# Shaping an antibody Fv against a Streptomyces anti-anti-sigma factor

This site on a Streptomyces anti-anti-sigma factor poses a mixed chemical problem. Hydrophobic side chains lie among arginines and carboxylates, next to a loop with exposed backbone groups. A binder has to cover the nonpolar surface while offering partners to the polar groups it shields from water.

Target sequence: MSHSAGSDDDRSTRVGRSSPESPEAVQYEFQGTQVVVAQGAYDPASITPLAVALRSVAEKHPRVVVDTVAVTFADSTFLNLLIGIHRTIDLRILAPPTQLRRLLELTGTDRVFKVYANLEDAVA

Starting Fv: VH: QVQLVQSGAEVKKPGSSVKVSCKASGGKSTPPDISWVRQAPGQGLEYLGWILEQYDIEKYNEKFKGRVTITADKSTSTAYMELSSLRSEDTAVYYCARETVDPVDLDYKLYWGQGTMVTVSS VL: DVVMTQSPLSLPVTLGQPASISCRSSQSLDSGFNFNSLYWFQQRPGQSPRRLIYKISNRDSGVPDRFSGSGSGTDFTLKISRVEAEDVGVYYCMQWLQTSTTFGQGTKLEIK

The two are predicted to dock like this:
């Protein structure tokens, strides 16, 4: 799965759940920082696995990197989640695709979030 | 397209406060943020602060910590900058600025108010 | 605090010739997407400021293509390929980091 430091595809199929729920968000640690992988399309119907993962990290850690390279769609639901996390811990966005960058620019949140092109910079 | 009209010039005594308004008109979408900048006579530009009203996020220049407050009223499309405990060195032209994106051309443009002269003197 | 240093502070230029203004930040502005980034402003005599360039190299709407911005890290440049009479004024760079926003001192461009 998406992680720059380690092996591929060691994502768990689920944590304490059976199908057919949305897949859990993949997460891993890189140089002492938690990385949560966002992927696919996000709207009110699909945001819950990411929200649970991010809120769990925010309860336990002072920083989270959200890897957004594989996000294909996002709306205000996604932004509201990230704003909420930003208010509680050090939130960093890794590798937003063009559509997400435009959403950040149009909403002015590009001036709020710390955004990085590569993982090494995001954890520094 | 977008026009920013600021309140008129003010003369203030040291130790008082000033509140400058900036009203936006025109355009089809609400600009997401508001910036405030000042310029003392013969001097360069100095950033005061910024708000992103939709998300209630504010950012102020640390030099002015505790003296500057930026607010906005969505119902009137008006932003305000209040500077308290005025000193003679606060004499400056105060500008507001708002960014827009033209949805047809996808072009970015930063619009400025005409400036408000604030003079602090005994 | 991030300090922005412009060079030169005074720039006399012959009409029709190129001009170049340097801006250096005391802290890197790199994000890979220019969100923590560098902006250029022009202020003609007696006027409000005007943004020329946002996020290092993008021209604001209505800015002529003779203006271009470039740079990365701590070093940035505004270029005017052919100076025109209307280009007289003071030019400022500005940095935006989530923790601070500061202008350079300004560069006064004059026609000699």
């Amino acid at each position: 799965m998406s992680h720059s430091a380690g092996s591929d595809d060691d994502r768990s199929t689920r944590v304490g759940r059976s199908s057919p729920e949305s897949p859990e968000a993949v997460q891993y640690e890189f140089q002492g920082t938690q990385v949560v992988v966002a992927q696919g399309a996000y709207d009110p119907a699909s945001i819950t696995p990411l929200a649970v993962a991010l809120r769990s990290v925010a309860e336990k850690h002072p920083r989270v990197v959200v890897d957004t390279v594989a996000v294909t769609f996002a709306d205000s639901t996604f932004l509201n989640l990230l704003i909420g996390i930003h208010r509680t811990i050090d939130l960093r966005i890794l590798a937003p695709p063009t559509q997400l960058r435009r959403l950040l620019e149009l909403t002015g949140t590009d001036r709020v979030f710390k955004v990085y092109a590569n993982l090494e910079d995001a954890v520094a | 397209q977008v026009q920013l009209v600021q309140s008129g010039a003010e003369v203030k005594k040291p130790g008082s406060s000033v509140k400058v308004s900036c009203k936006a008109s025109g355009g089809k979408s609400t600009p997401p943020d508001i910036s405030w900048v000042r310029q003392a006579p013969g001097q360069g530009l100095e950033y005061l602060g910024w708000i992103l009203e939709q998300y209630d996020i504010e950012k102020y220049n640390e030099k002015f910590k505790g003296r500057v407050t930026i607010t906005a009223d969505k119902s009137t499309s008006t932003a305000y900058m209040e500077l308290s405990s005025l000193r003679s060195e606060d004499t400056a032209v105060y500008y507001c600025a708002r960014e827009t994106v033209d949805p047809v051309d996808l072009d970015y443009k930063l619009y400025w108010g005409q400036g408000t002269m604030v003079t602090v003197s005994s | 605090d991030v300090v922005m240093t412009q060079s030169p502070l005074s720039l006399p230029v012959t009409l029709g010739q190129p001009a170049s203004i340097s801006c250096r930040s005391s802290q890197s502005l790199d994000s890979g997407f220019n969100f923590n980034s560098l902006y250029w402003f022009q202020q003609r005599p007696g006027q409000s400021p005007r943004r020329l360039i946002y996020k290092i190299s993008n021209r604001d709407s209505g800015v002529p293509d003779r203006f271009s911005g470039s740079g990365s890290g701590t070093d940035f440049t505004l270029k005017i390929s052919r100076v025109e009479a209307e280009d007289v004024g003071v030019y400022y760079c500005m940095q935006w980091l989530q923790t601070s926003t500061t202008f350079g001192q300004g560069t006064k461009l004059e026609i000699k």

Every structure and binding outcome here comes from computation, not experiment. Binder residues carry HC or LC for the heavy or light chain, and residues without a prefix are the target's. Numbering is sequential along each chain, not by an antibody scheme.

In the starting model, HC D33, HC E99, HC W50 and LC W96 surround R111. CDR-H2 reaches toward I83, and CDR-L1 lies around V115. Each candidate is made from and compared with the parent, the best design so far.

## 1. HC W50Y, LC F35P, LC Y39F

Binding-wise, this variant is predicted to be greatly impaired. In CDR-H2, HC Y50 gains a hydrogen bond to the R111 backbone but loses V112. In CDR-L1, LC P35 gives up packing against R101, L104, E105 and D110, and LC F39 drops a faint R111 contact. The lost aromatic coverage plausibly outweighs the new bonding. The parent stays.

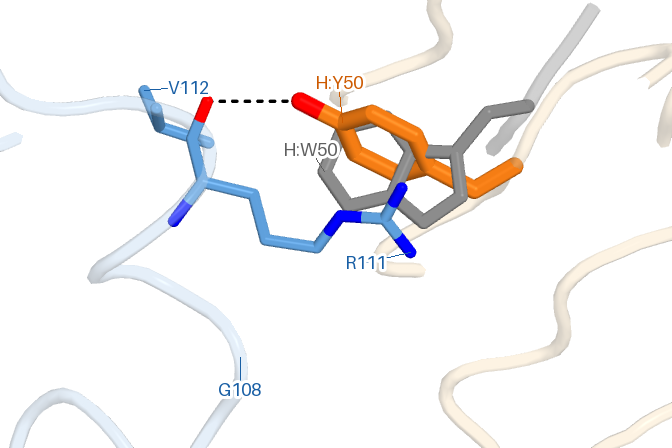
HC W50Y, with the old side chain gray, the new one orange, and target G108, R111 and V112 blue. The close-ups each come from a single predicted structure, whose polar contacts are dashed; the text counts only contacts that most of the models share.

## 2. HC Y55M, HC E99D, LC F33W

As a result of these mutations, predicted affinity decreases sharply. In the parent, HC Y55 rests against I83 and T109, HC E99 pairs with R111, and LC F33 covers a patch including P96 and V115. The candidate cannot be placed reliably, so its contacts offer no explanation. It is dropped.

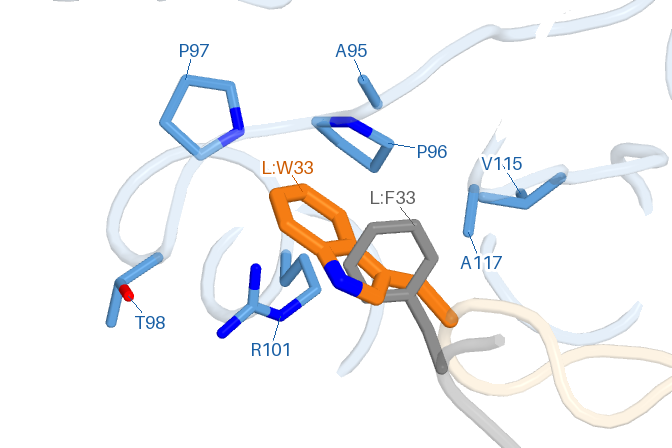
LC F33W laid onto the parent's pose, near target A95, P96, R101 and V115.

## 3. HC P32A, HC V101A, LC W96A

With these three alanines, the binder is predicted to grip the target worse. HC A32 loses T107, while HC A101 still reaches L106. In CDR-L3, LC A96 loses both the packing and the backbone hydrogen bond at R111. Indole rings suit arginine's flat, charged group, so this may be the main cost. The parent is kept.

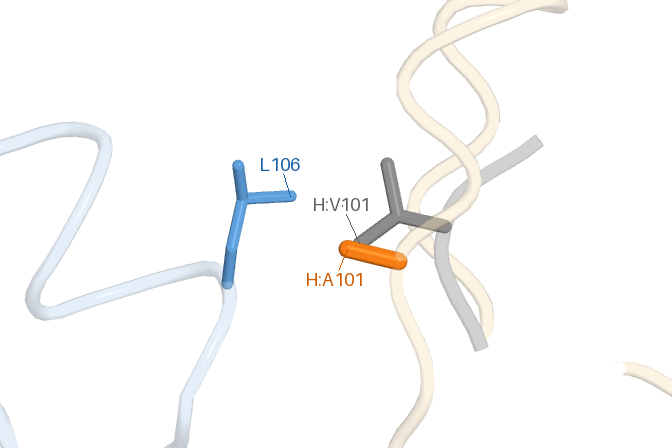
HC V101A beside target L106.

## 4. HC P32A, LC F33N, LC Q98H

In modelled binding, this variant is severely impaired. The mutations replace HC P32 at T107, the LC F33 ring, and LC Q98, which hydrogen-bonds to the F113 backbone. No trustworthy pose emerges, leaving the cause open and the parent unchanged.

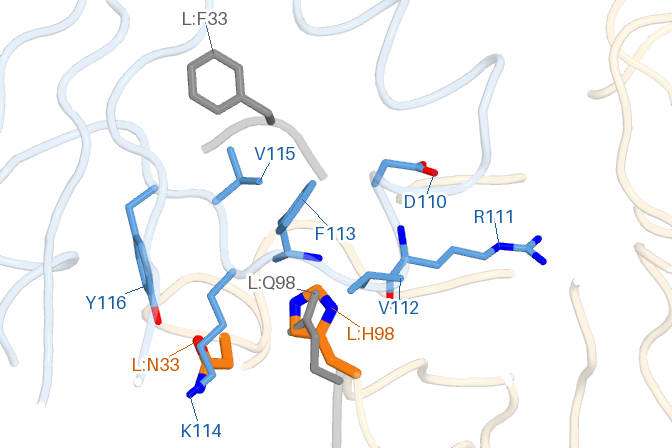
LC Q98H and LC F33N laid onto the parent's pose, along target D110 to Y116.

## 5. HC Y55F, HC L106F

As a result of this pair, predicted affinity increases. In CDR-H2, HC F55 keeps its backbone hydrogen bond to R87 and extends its packing from I83 and T109 to L79, N80 and T107. In CDR-H3, HC L106 only grazes R102, whereas HC F106 lies against R102, E105 and target L106.

Plain phenyl rings probably suit these helical surfaces, where even charged residues offer nonpolar stems. Either mutation could be responsible, and both carry forward in the new parent.

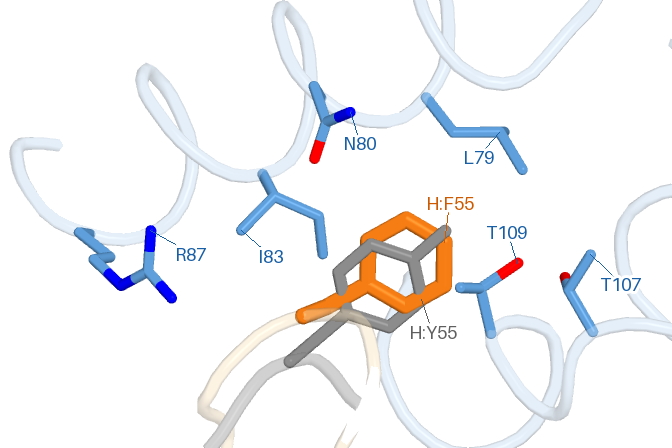
HC Y55F among target L79, N80, I83, R87, T107 and T109.

## 6. LC S31M, LC F33I, LC K55T

With these mutations, the binder is expected to grip the target far worse. In the parent, LC S31 skims Y116, LC F33 lies along V115 to A117, and LC K55 in CDR-L2 pairs with D110. Threonine cannot supply that salt bridge, but the pose is too uncertain to establish a cause. The parent stays.

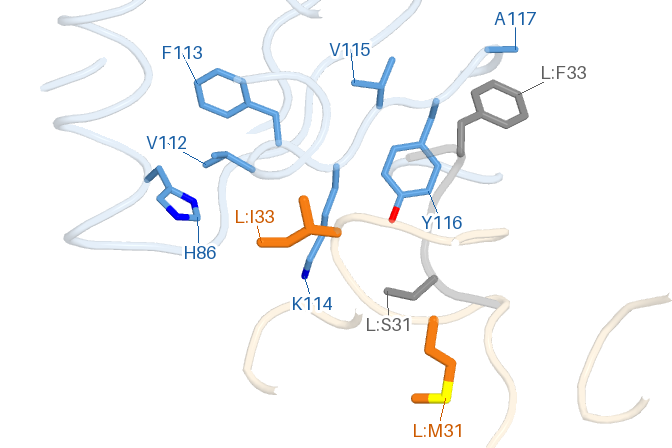
LC F33I and LC S31M laid onto the parent's pose, near target V115, Y116 and A117.

## 7. HC L52F, HC V101I, LC N34H

Binding-wise, this variant is computed to be much impaired. HC F52 adds V112 to its contacts with G108 and T109, but nearby HC F55 loses T107. HC I101 slips off L106, and LC H34 loses the asparagine's hydrogen bond to the D110 backbone. The extra bulk may disturb the fit, and none of it is kept.

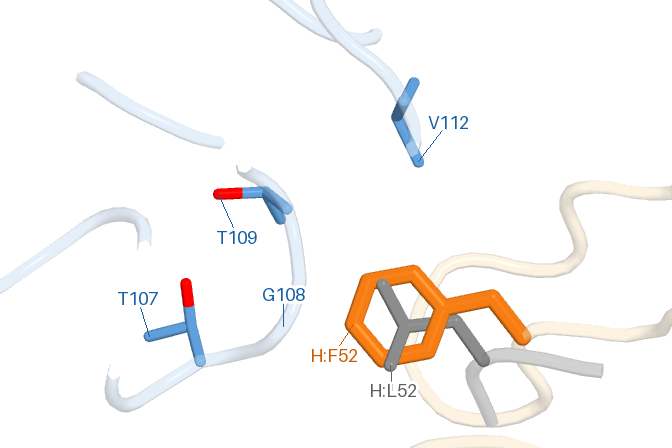
HC L52F near target T107, G108, T109 and V112.

## 8. HC V101A, HC F106G, LC W96G

As a result of these truncations, modelled affinity falls steeply. HC G106 abandons R102, E105 and target L106, LC G96 lets go of R111, and HC A101 only brushes L106. Removing two rings likely leaves gaps, and glycine may also loosen the loops. The parent stands.

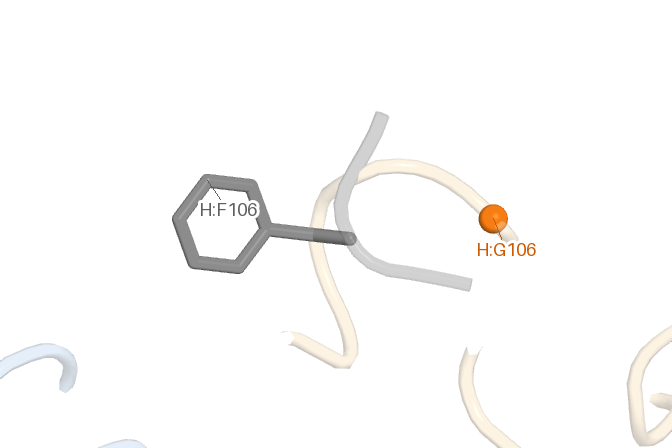
HC F106G, with the parent laid onto the new pose and no target residue close enough to draw.

## 9. HC D33R, HC L52G

With this pair, the binder's predicted grip is far worse. In CDR-H1, a salt bridge to R111 becomes a meeting of positive charges, although HC R33 hydrogen-bonds to the E105 backbone. HC G52 uncovers G108 and T109, and LC K55 loses its bridge to D110. Repulsion and lost packing may both contribute. The candidate is set aside.

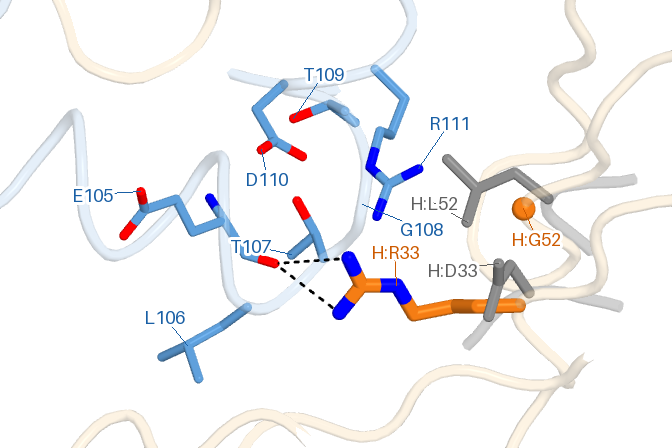
HC D33R and HC L52G along target E105 to R111.

## 10. HC V101H, HC P103W, LC F35E

In predicted binding, this variant is impaired. HC W103 packs against L106, which the proline only grazes, but HC H101 leaves that residue and HC F106 loses all its packing. Crowding within CDR-H3 is a possible reason. LC position 35 has no stable contact before or after, so its role is unclear. The parent remains.

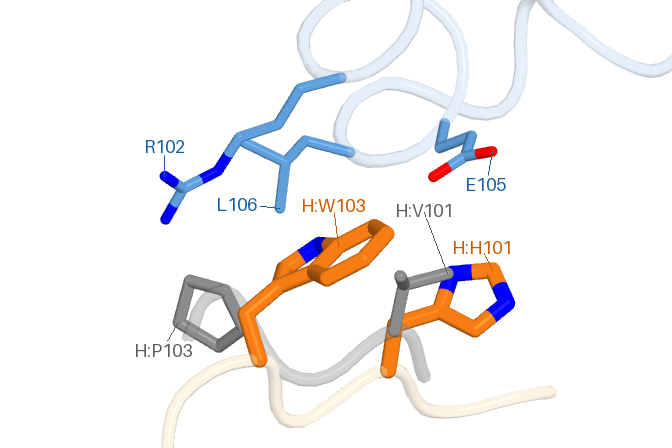
HC V101H and HC P103W near target R102, E105 and L106.

## 11. HC F55H, LC G32F

As a result of these mutations, computed affinity decreases. HC H55 retains L79, I83 and the backbone bond to R87 but loses N80, T107 and T109. LC F32 turns a glancing contact into broad packing around P96 and V115. Histidine may be too polar for its patch, and added contacts elsewhere need not compensate. Neither mutation is kept.

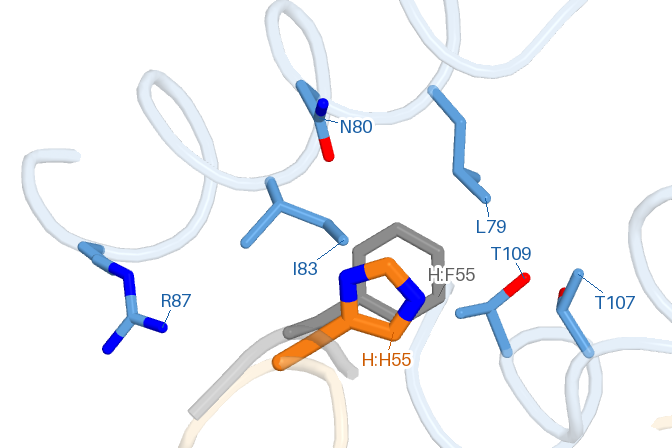
HC F55H among target L79, N80, I83, R87, T107 and T109.

## 12. HC F106E, LC S31I, LC W96T

With these mutations, the binder is modelled to grip much worse. HC E106 keeps only a faint contact with R102, and LC I31 remains peripheral. LC T96 loses R111, and the HC E99 salt bridge to it also disappears. The missing rings are again the likely cost, and the parent stays.

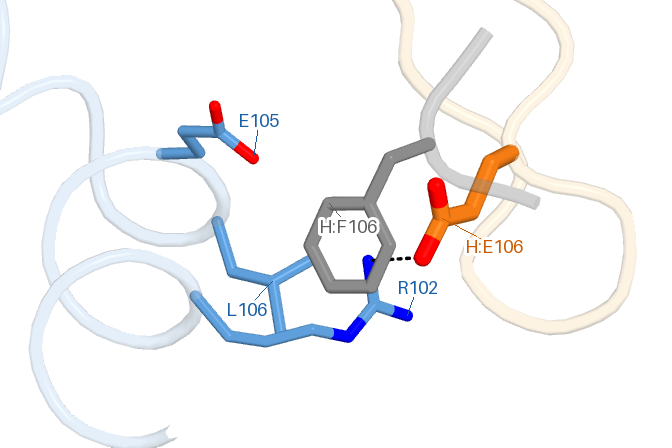
HC F106E near target R102, E105 and L106.

## 13. HC Q54N, HC P103G, HC F106Y

Binding-wise, this variant is predicted to be heavily impaired. HC N54 and HC G103 lose marginal contacts with S76 and L106, respectively. HC Y106 keeps E105 and target L106 but loses R102. These modest changes do not readily explain so large a drop. The parent is retained.

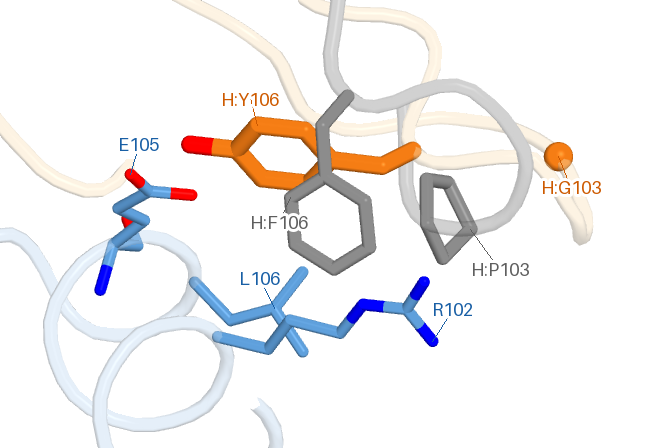
HC F106Y and HC P103G near target R102, E105 and L106.

## 14. HC P32R, HC L52Q, LC F35Y

As a result of these mutations, expected affinity decreases. HC R32 reaches beyond the proline's light contacts to form a salt bridge with D110, but also approaches R111, as does LC R51. HC Q52 trades packing at G108 and T109 for a hydrogen bond to the T107 backbone. Repulsion and lost packing may outweigh the new contacts of LC Y35 with R101, D110 and V115. The candidate is dropped.

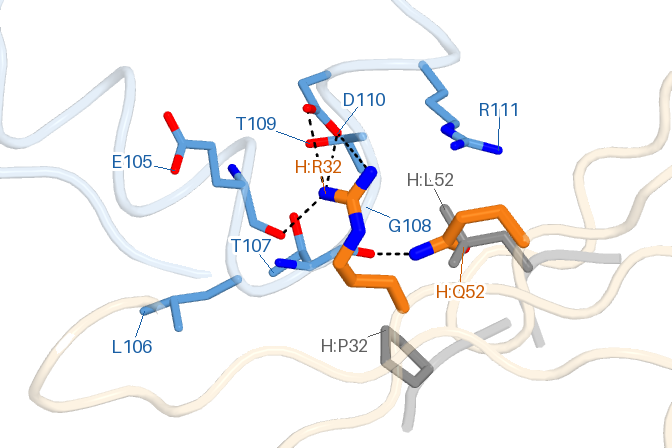
HC P32R and HC L52Q along target E105 to R111.

## 15. HC V101A, LC N34V, LC S37H

With these mutations, the binder is predicted to grip the target better. LC V34 exchanges a bond to the D110 backbone for packing against R101, V115, Y116 and A117, plus a backbone-to-backbone bond with V115. Where LC S37 has no stable contact, LC H37 bonds to the D110 backbone and rests against D110 and R111.

CDR-L1 appears to resettle, with LC F33 shifting toward K114 and LC F35 engaging L104. This may outweigh the reduced contact of HC A101 with L106, though no mutation is tested alone. All three carry forward.

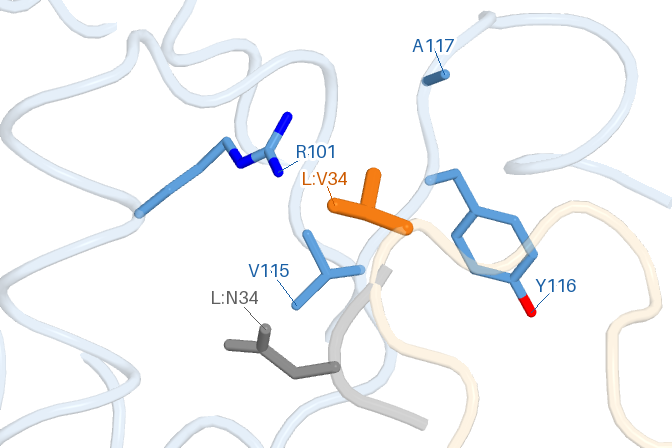
LC N34V, with the parent laid onto the new pose, near target R101, V115, Y116 and A117.

## The resulting design

Candidate 15 is the overall best, combining HC Y55F, HC V101A, HC L106F, LC N34V and LC S37H. It is predicted to bind far better than the start, with a confidently modelled interface.

Final Fv: VH: QVQLVQSGAEVKKPGSSVKVSCKASGGKSTPPDISWVRQAPGQGLEYLGWILEQFDIEKYNEKFKGRVTITADKSTSTAYMELSSLRSEDTAVYYCARETADPVDFDYKLYWGQGTMVTVSS VL: DVVMTQSPLSLPVTLGQPASISCRSSQSLDSGFVFNHLYWFQQRPGQSPRRLIYKISNRDSGVPDRFSGSGSGTDFTLKISRVEAEDVGVYYCMQWLQTSTTFGQGTKLEIK

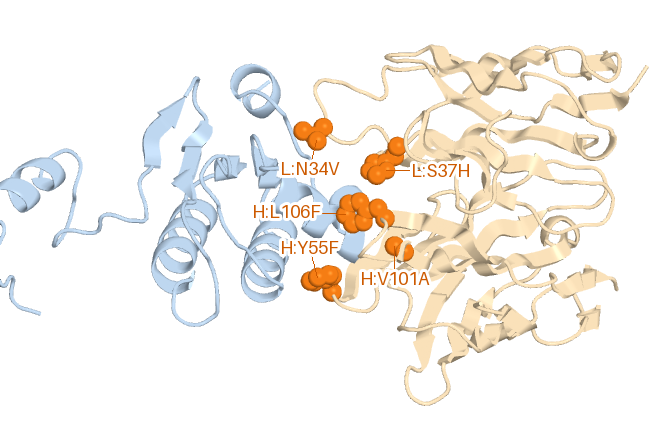
The final complex, with the target pale blue, the binder pale orange, and side chains that differ from the start as orange spheres.

## What this target wants

The predictions favor surrounding R111 with an acid, HC D33, and aromatic rings, HC W50 and LC W96, while positive LC K55 meets E105 and D110. They favor phenylalanine at HC 55 and HC 106 against the helices, and a medium-sized leucine at HC 52 over G108 and T109. In CDR-L1, the favored combination is a small hydrophobic LC V34 between LC F33 and LC F35, with LC H37 bonding to the D110 backbone.

The predictions disfavor candidates that add positive charge near R111, shrink LC W96, replace the CDR-L1 phenylalanines, or put more polar side chains at HC 55 or HC 106. Alanine can be accommodated at HC 101, whereas both candidates that enlarge that position fare worse. Because every candidate combines mutations, these preferences for single positions remain inferences.